The target is NADH dehydrogenase subunit E from Rhodobacterales.

Target sequence: MRRPLFPVLACALALSACAAPAPPPVLPAGVTEADLGVFRAAVVEAGCRVTNDTEAAVVEARTDLDPARLRGVVEYLGRTGELVDAGPGGFALRTGPCG

Starting nanobody, numbered sequentially along the chain: EVQLVESGGGLVEAGGSLRLSCVASGLTSDILSMAWFRQVPGQEREFVSHILLGGIFTYYADSVKGRFTISRDNAKNAMYLQMNELKPDDTAVYYCAAKAGFTRGVGRDGKYEFWGQGTQVTVSS

Predicted structure:
Amino acid sequence: MRRPLFPVLACALALSACAAPAPPPVLPAGVTEADLGVFRAAVVEAGCRVTNDTEAAVVEARTDLDPARLRGVVEYLGRTGELVDAGPGGFALRTGPCG
Amino acid sequence: EVQLVESGGGLVEAGGSLRLSCVASGLTSDILSMAWFRQVPGQEREFVSHILLGGIFTYYADSVKGRFTISRDNAKNAMYLQMNELKPDDTAVYYCAAKAGFTRGVGRDGKYEFWGQGTQVTVSS
């Protein structure tokens, strides 16, 4: 009895990735996955969108990230598709409770 | 401090194209979003387009949708406005603008802190 060989057929499954997609974004320096969780929760608390100074202040007060890291988080989550455009200079979260 | 310098303006016939550039220098890590505005003498400054630095988030005034395309090259700290199908009504001084800081000016009604000196676009009929 042989062990099942697994698989030379590596279904390599990058199925629809053939169109030379952009490489996945890399977490910003100094930002952890836990920081992303706190950021997402802060956007939920702000009303699922950040479109004015009051909403932005909620997010800044809940996260312990400096402005450069916060901009990096916005860039990262925009590239992953979790944040979408909510108007000139604004964004909205489309995952979790906001999805 | 952030400095913005526009280029690429000029005279073009109606139906033609121009590409504006805006190069940012200084503390560019502080920039959250960038935008293009335009102004005709004697009128208030008009919003044209914006781009959020978190990706490909873009927004356009109704008057330019489908004709203008905003883009960004992060490696060069540059923003571009590709203007196609230009009309005489597009004649204006075009300004590059930027917002800095996370708690300031996110959204449509926010204030832009940094402005370029403008580049003239003239569309002849």

Every structure and binding effect described here comes from prediction rather than measurement.

## Round 1: D30M and H50K

Basically, D30M with H50K pushes predicted binding downward. In the starting nanobody, D30 has no stable partner, while H50 rests against target G89 and hydrogen-bonds to its backbone. A flexible lysine may substitute poorly for that compact ring, but the variant cannot be placed reliably on the target, so the cause is uncertain. The starting design remains the current lead.

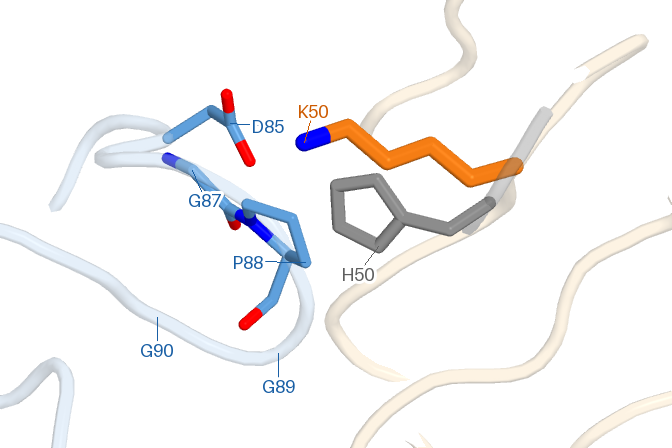
H50K near target P88, G89 and G90, with the old side chain gray, the new one orange and target residues blue. These views use one predicted model apiece and draw its polar contacts as dashes; the text goes by what most predictions agree on, which may be fewer bonds.

## Round 2: L53F, T103S and G105S

Under L53F, T103S and G105S, the computed affinity moves upward. In CDR2, L53 only grazes target E75, whereas F53 reaches the hydrophobic target residues V74 and F91, plausibly burying more nonpolar surface. In CDR3, S103 preserves threonine's hydrogen bond to target E60 and adds contact with target A56. Position 105 finds no lasting partner either way. All three substitutions are carried forward.

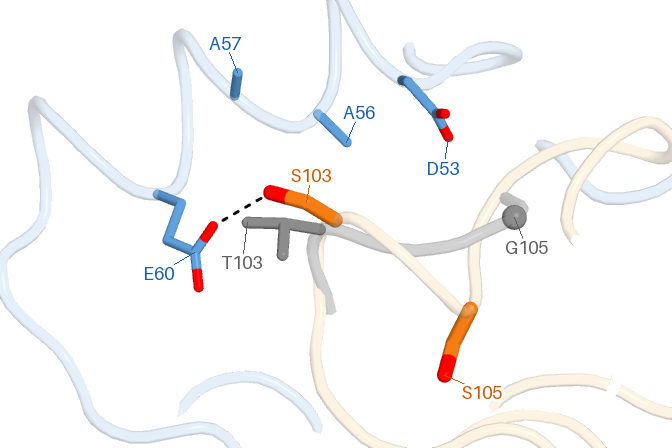
T103S and G105S beside target D53, A56 and E60.

## Round 3: G55L, F102L and R104P

In our computational screen, G55L, F102L and R104P together are predicted to strengthen binding. Two idle positions join the interface: L55 lies against target V74, G78, L83 and F91, and P104 against target T51, N52 and G89. L102 keeps phenylalanine's contacts with target A56, V59, E60, L70 and F91, and its backbone gains a hydrogen bond to E60.

The nanobody also shifts. Its F53 leaves target V74 and F91, its T28 backbone bonds to target R71, and its Y59 bonds to target D85. Broader coverage probably helps, though no single substitution can be credited. This variant becomes the current lead.

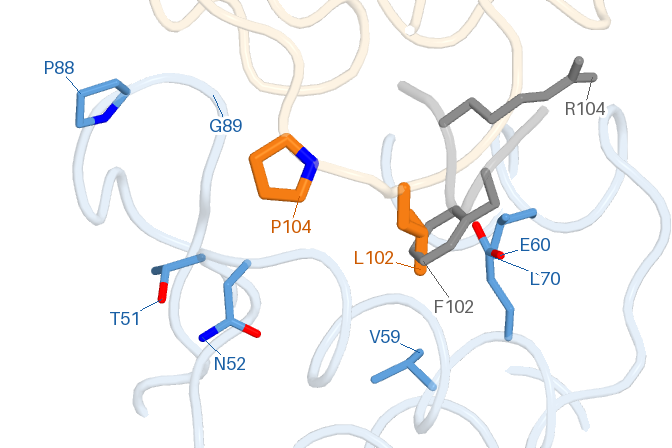
F102L and R104P among target T51, N52, V59, E60, L70 and G89.

## Round 4: I31T and V106E

In the presence of I31T and V106E, modelled binding appears greatly diminished. The backbone of I31 in CDR1 hydrogen-bonds to target R71, which T31 merely brushes. V106 leans on target P88; E106 makes a backbone hydrogen bond there but brings a negative charge close to target D53. Repulsion and a lost CDR1 anchor could both contribute, and both substitutions are dropped.

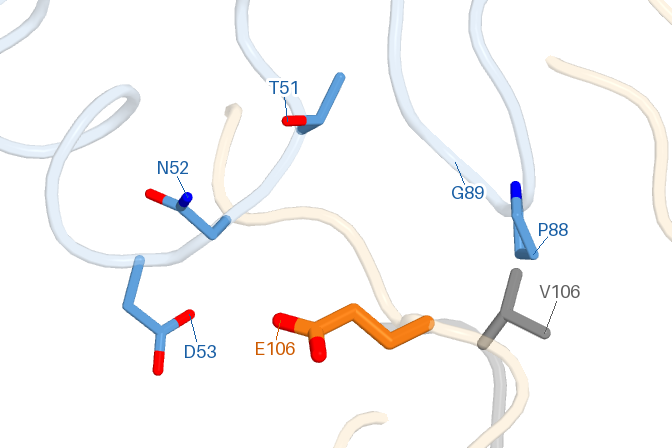
V106E near target D53 and P88.

## Round 5: G54Q and S103D

Against the current lead, G54Q with S103D is predicted to make a much poorer binder. G54 lies at the fringe of target E75 and G78, and S103 now hydrogen-bonds to target D53. Aspartate would face another carboxylate, and glutamine may crowd the target helix. These remain conjectures, since the variant has no dependable binding geometry. The lead stands.

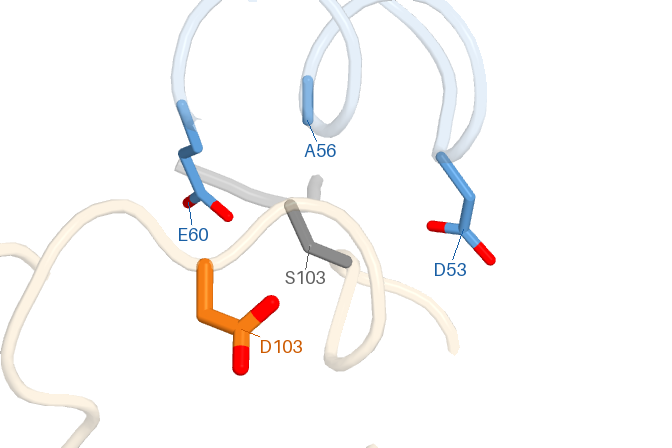
S103D near target D53, A56 and E60, with the variant overlaid on the lead's pose.

## Round 6: D30P and I31L

Basically, D30P with I31L pushes predicted binding sharply downward. P30 extends aspartate's contact with target P67 to A68 and R71, yet the backbones of binder residues 28 and 31 both lose their hydrogen bonds to R71. Proline's rigidity or the loss of isoleucine may reshape CDR1, and the added contact apparently cannot compensate. Neither substitution is kept.

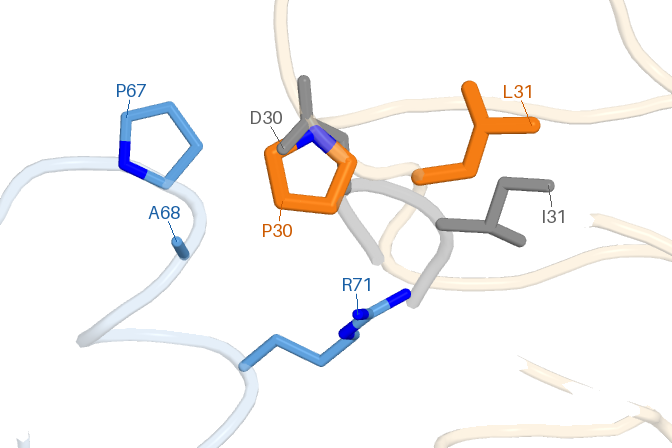
D30P and I31L facing target P67, A68 and R71.

## Round 7: F53Y and G54L

Under F53Y and G54L, the computed affinity falls steeply. Y53 sits against target R71 just as phenylalanine does, and L54 presses on target E75. Next door, binder L55 loses target L83 and F91. A side chain at 54 may displace CDR2 from this hydrophobic patch, although the tyrosine's effect is not isolated. The lead is unchanged.

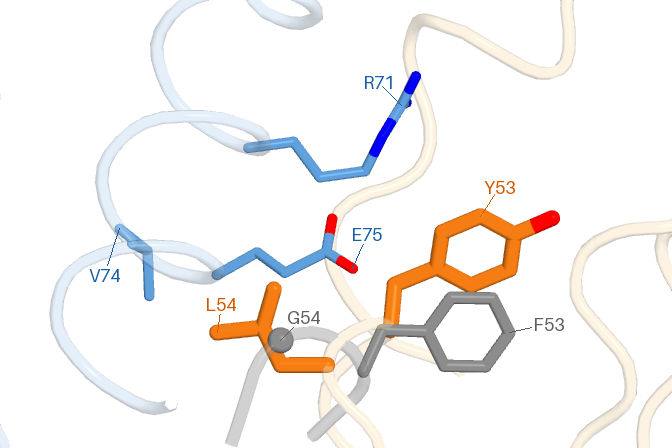
G54L and F53Y near target R71, V74 and E75.

## Round 8: D30T and I56D

In our computational screen, D30T with I56D is predicted to strengthen binding. The direct contacts do not explain why: T30 touches target P67 as aspartate does, and position 56 has no consistent partner before or after. The gain may be indirect, since binder L32 now reaches target L70 and framework N74 hydrogen-bonds to target R71. Both substitutions enter the current lead.

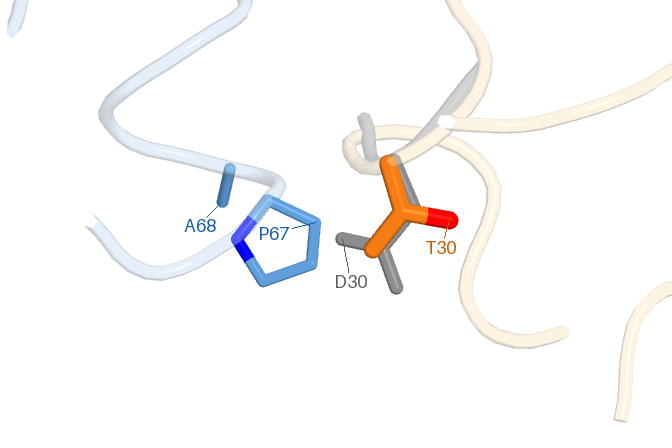
D30T beside target P67 and A68.

## Round 9: G54S and L55I

In the presence of G54S and L55I, modelled binding appears diminished. S54 meets target E75 more fully than glycine does. I55 retains target V74 but trades L83 and F91 for E75 and G78. Branching nearer the backbone, isoleucine may reach the hydrophobic strands less well, or the serine may reposition the loop. The lead keeps G54 and L55.

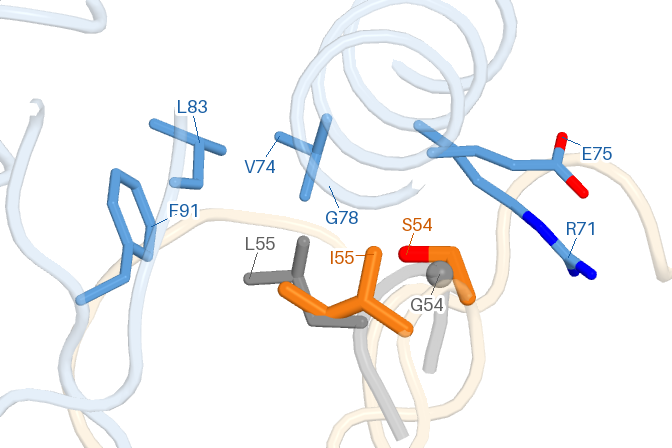
L55I and G54S near target V74, E75, G78, L83 and F91.

## Round 10: T30V, G101T and L102M

Against the current lead, T30V, G101T and L102M are predicted to leave binding about unchanged. V30 keeps the contact with target P67, and T101, like glycine, only skims target E60. M102 exchanges target A56 for F39 while preserving leucine's other contacts and its backbone hydrogen bond. That pocket seems to accept different hydrophobic shapes. The lead is retained.

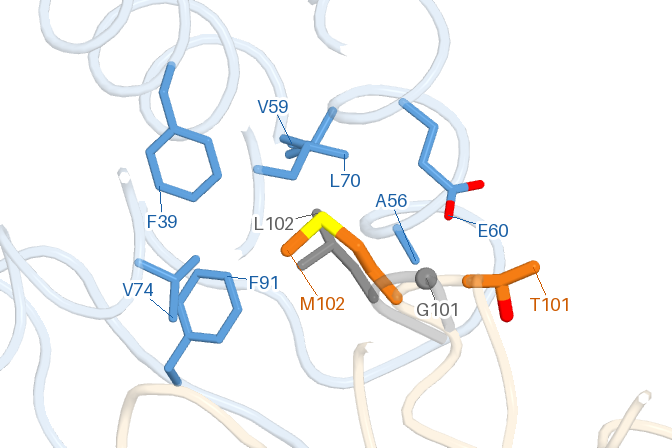
L102M and G101T near target F39, V59, E60, L70 and F91.

## Round 11: F53R, G54D and R108F

Basically, F53R, G54D and R108F push predicted binding far downward. R53 replaces a ring resting on target R71 with a like charge. D54 forms a salt bridge to R71 but also approaches the acidic target E75. F108 forfeits arginine's salt bridge to target D53 and finds no other partner. The electrostatic costs probably outweigh the one new ion pair, and all three substitutions are discarded.

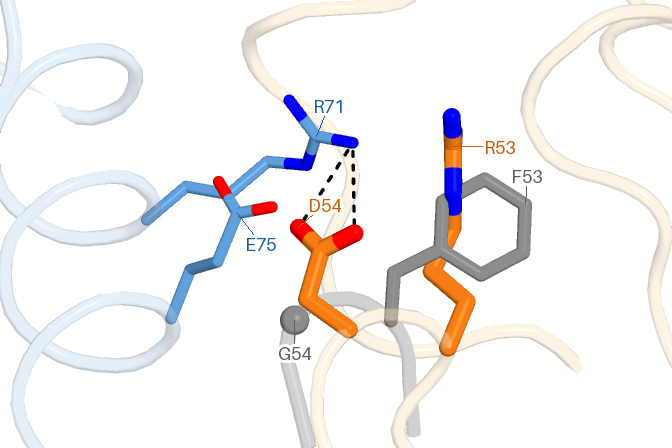
G54D and F53R beside target R71 and E75.

## Round 12: L32G and F57S

Under L32G and F57S, the computed affinity drops greatly. L32 covers target L70, R71 and V74, and glycine loses all of them. F57 lies on target V84 and D85, whereas S57 touches target G89 and hydrogen-bonds to target D85 and the G90 backbone. Removing leucine's nonpolar contact is a plausible cause, though the two effects are not separated. The lead stays.

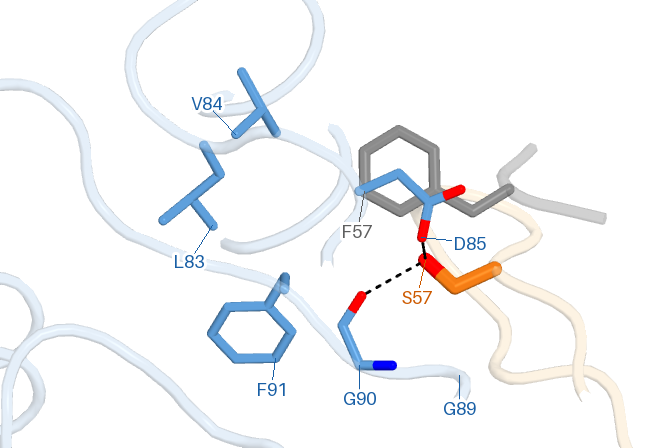
F57S near target V84, D85, G89 and G90.

## Round 13: L52N and G101L

In our computational screen, L52N with G101L is predicted to weaken binding greatly. Binder residue 52 remains at the margin of target G89 and G90, losing only a faint contact with F91, and residue 101 still just grazes target E60. These changes explain little. Disturbed loop packing is possible, since binder L32 loses target L70 and V74, and binder L102 loses target A56. Neither substitution is adopted.

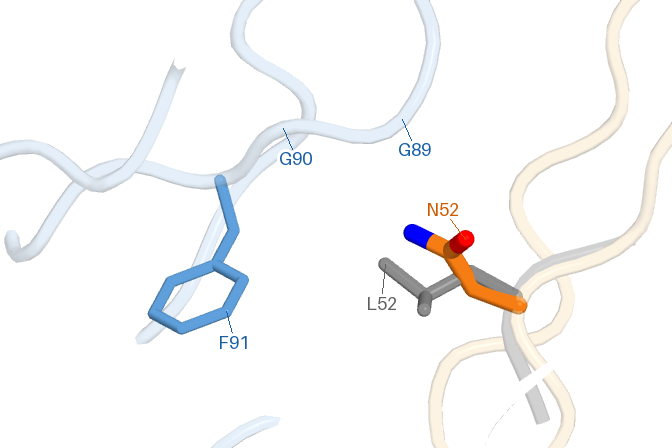
L52N near target G89, G90 and F91.

## Round 14: F57Y and K111Y

In the presence of F57Y and K111Y, modelled binding appears reduced. Y57 keeps the contacts with target V84 and D85 and adds hydrogen bonding to that strand's backbone. Y111 touches and hydrogen-bonds to target D53, but gives up lysine's salt bridge. A neutral hydroxyl may be a poor exchange for a complementary charge, and binder L32 again loses target L70 and V74. The lead holds.

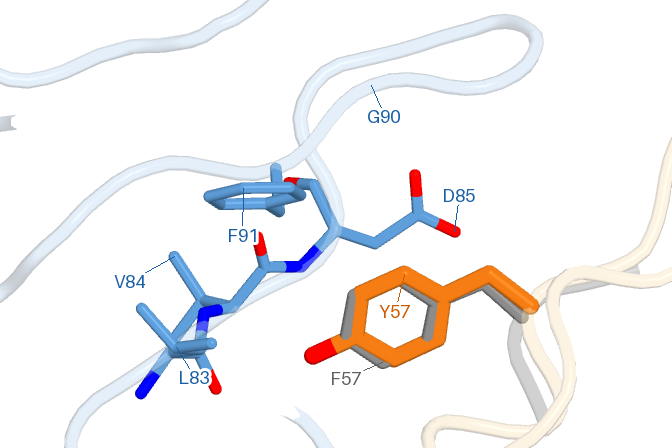
F57Y along target L83, V84 and D85.

## Round 15: F57S and A100L

Against the current lead, F57S with A100L is predicted to make a better binder. S57 touches target D85 but releases V84, which binder L55 picks up while leaving target V74. Unlike alanine, L100 reaches the edge of target L70, and binder S105 gains a hydrogen bond to target D53. These mixed changes only partly explain the gain. Serine's tolerance here does suggest that L32G drives the loss in round 12. Both substitutions are carried forward.

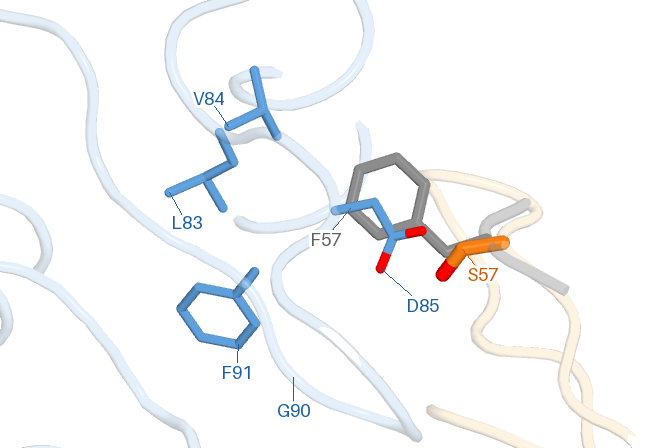
F57S beside target V84 and D85.

## Round 16: S29T, L52S and L55Y

Basically, S29T, L52S and L55Y push predicted binding downward. Residue 29 stays peripheral to target P67, A68 and R71, and S52 retains only a faint contact with target G89. Y55 loses target L83 but spreads across V74, V84, D85, G90 and F91, so the cause is not evident from the contacts. As in round 13, a polar residue at 52 may support CDR2 less well than leucine. The lead is kept.

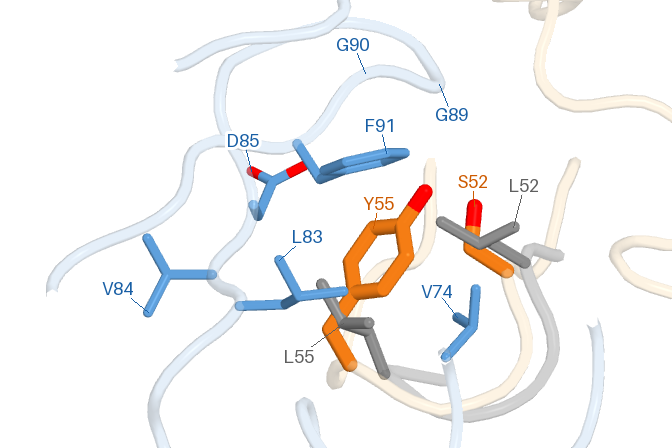
L55Y and L52S near target V74, L83, V84, G89 and F91.

## What the predictions favor

The best design comes from round 15 and combines the substitutions of rounds 2, 3, 8 and 15. It is predicted to bind far better than the starting nanobody, with a confidently modelled interface.

Final sequence: EVQLVESGGGLVEAGGSLRLSCVASGLTSTILSMAWFRQVPGQEREFVSHILFGLDSTYYADSVKGRFTISRDNAKNAMYLQMNELKPDDTAVYYCAAKLGLSPSVGRDGKYEFWGQGTQVTVSS

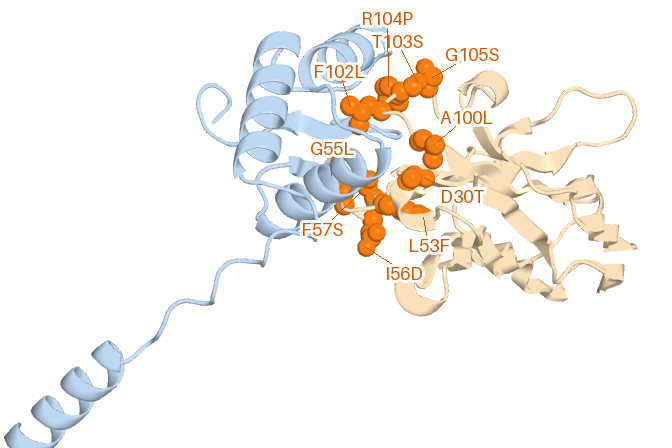
The final complex, with the target pale blue, the binder pale orange and side chains that differ from the start as orange spheres.

The predictions favor a hydrophobic side chain at binder position 102, with leucine or methionine among target V59, L70 and F91 and the backbone bonded to target E60. They also favor binder L32 against target V74, L55 against target L83 and V84, and P104 and V106 on the target's loops. Target R71 is best met by the ring of binder F53 and backbone hydrogen bonds from T28 and I31. Target D53 suits hydrogen-bond donors and positive charge, supplied by binder S103, S105 and K111. Position 57 needs no aromatic ring.

Because the substitutions come in groups, the cautions are inferences. The predictions argue against acidic residues near target D53, a positive charge at binder position 53, removal of the L32 side chain, polar residues at binder position 52, and replacement of binder I31 or G54.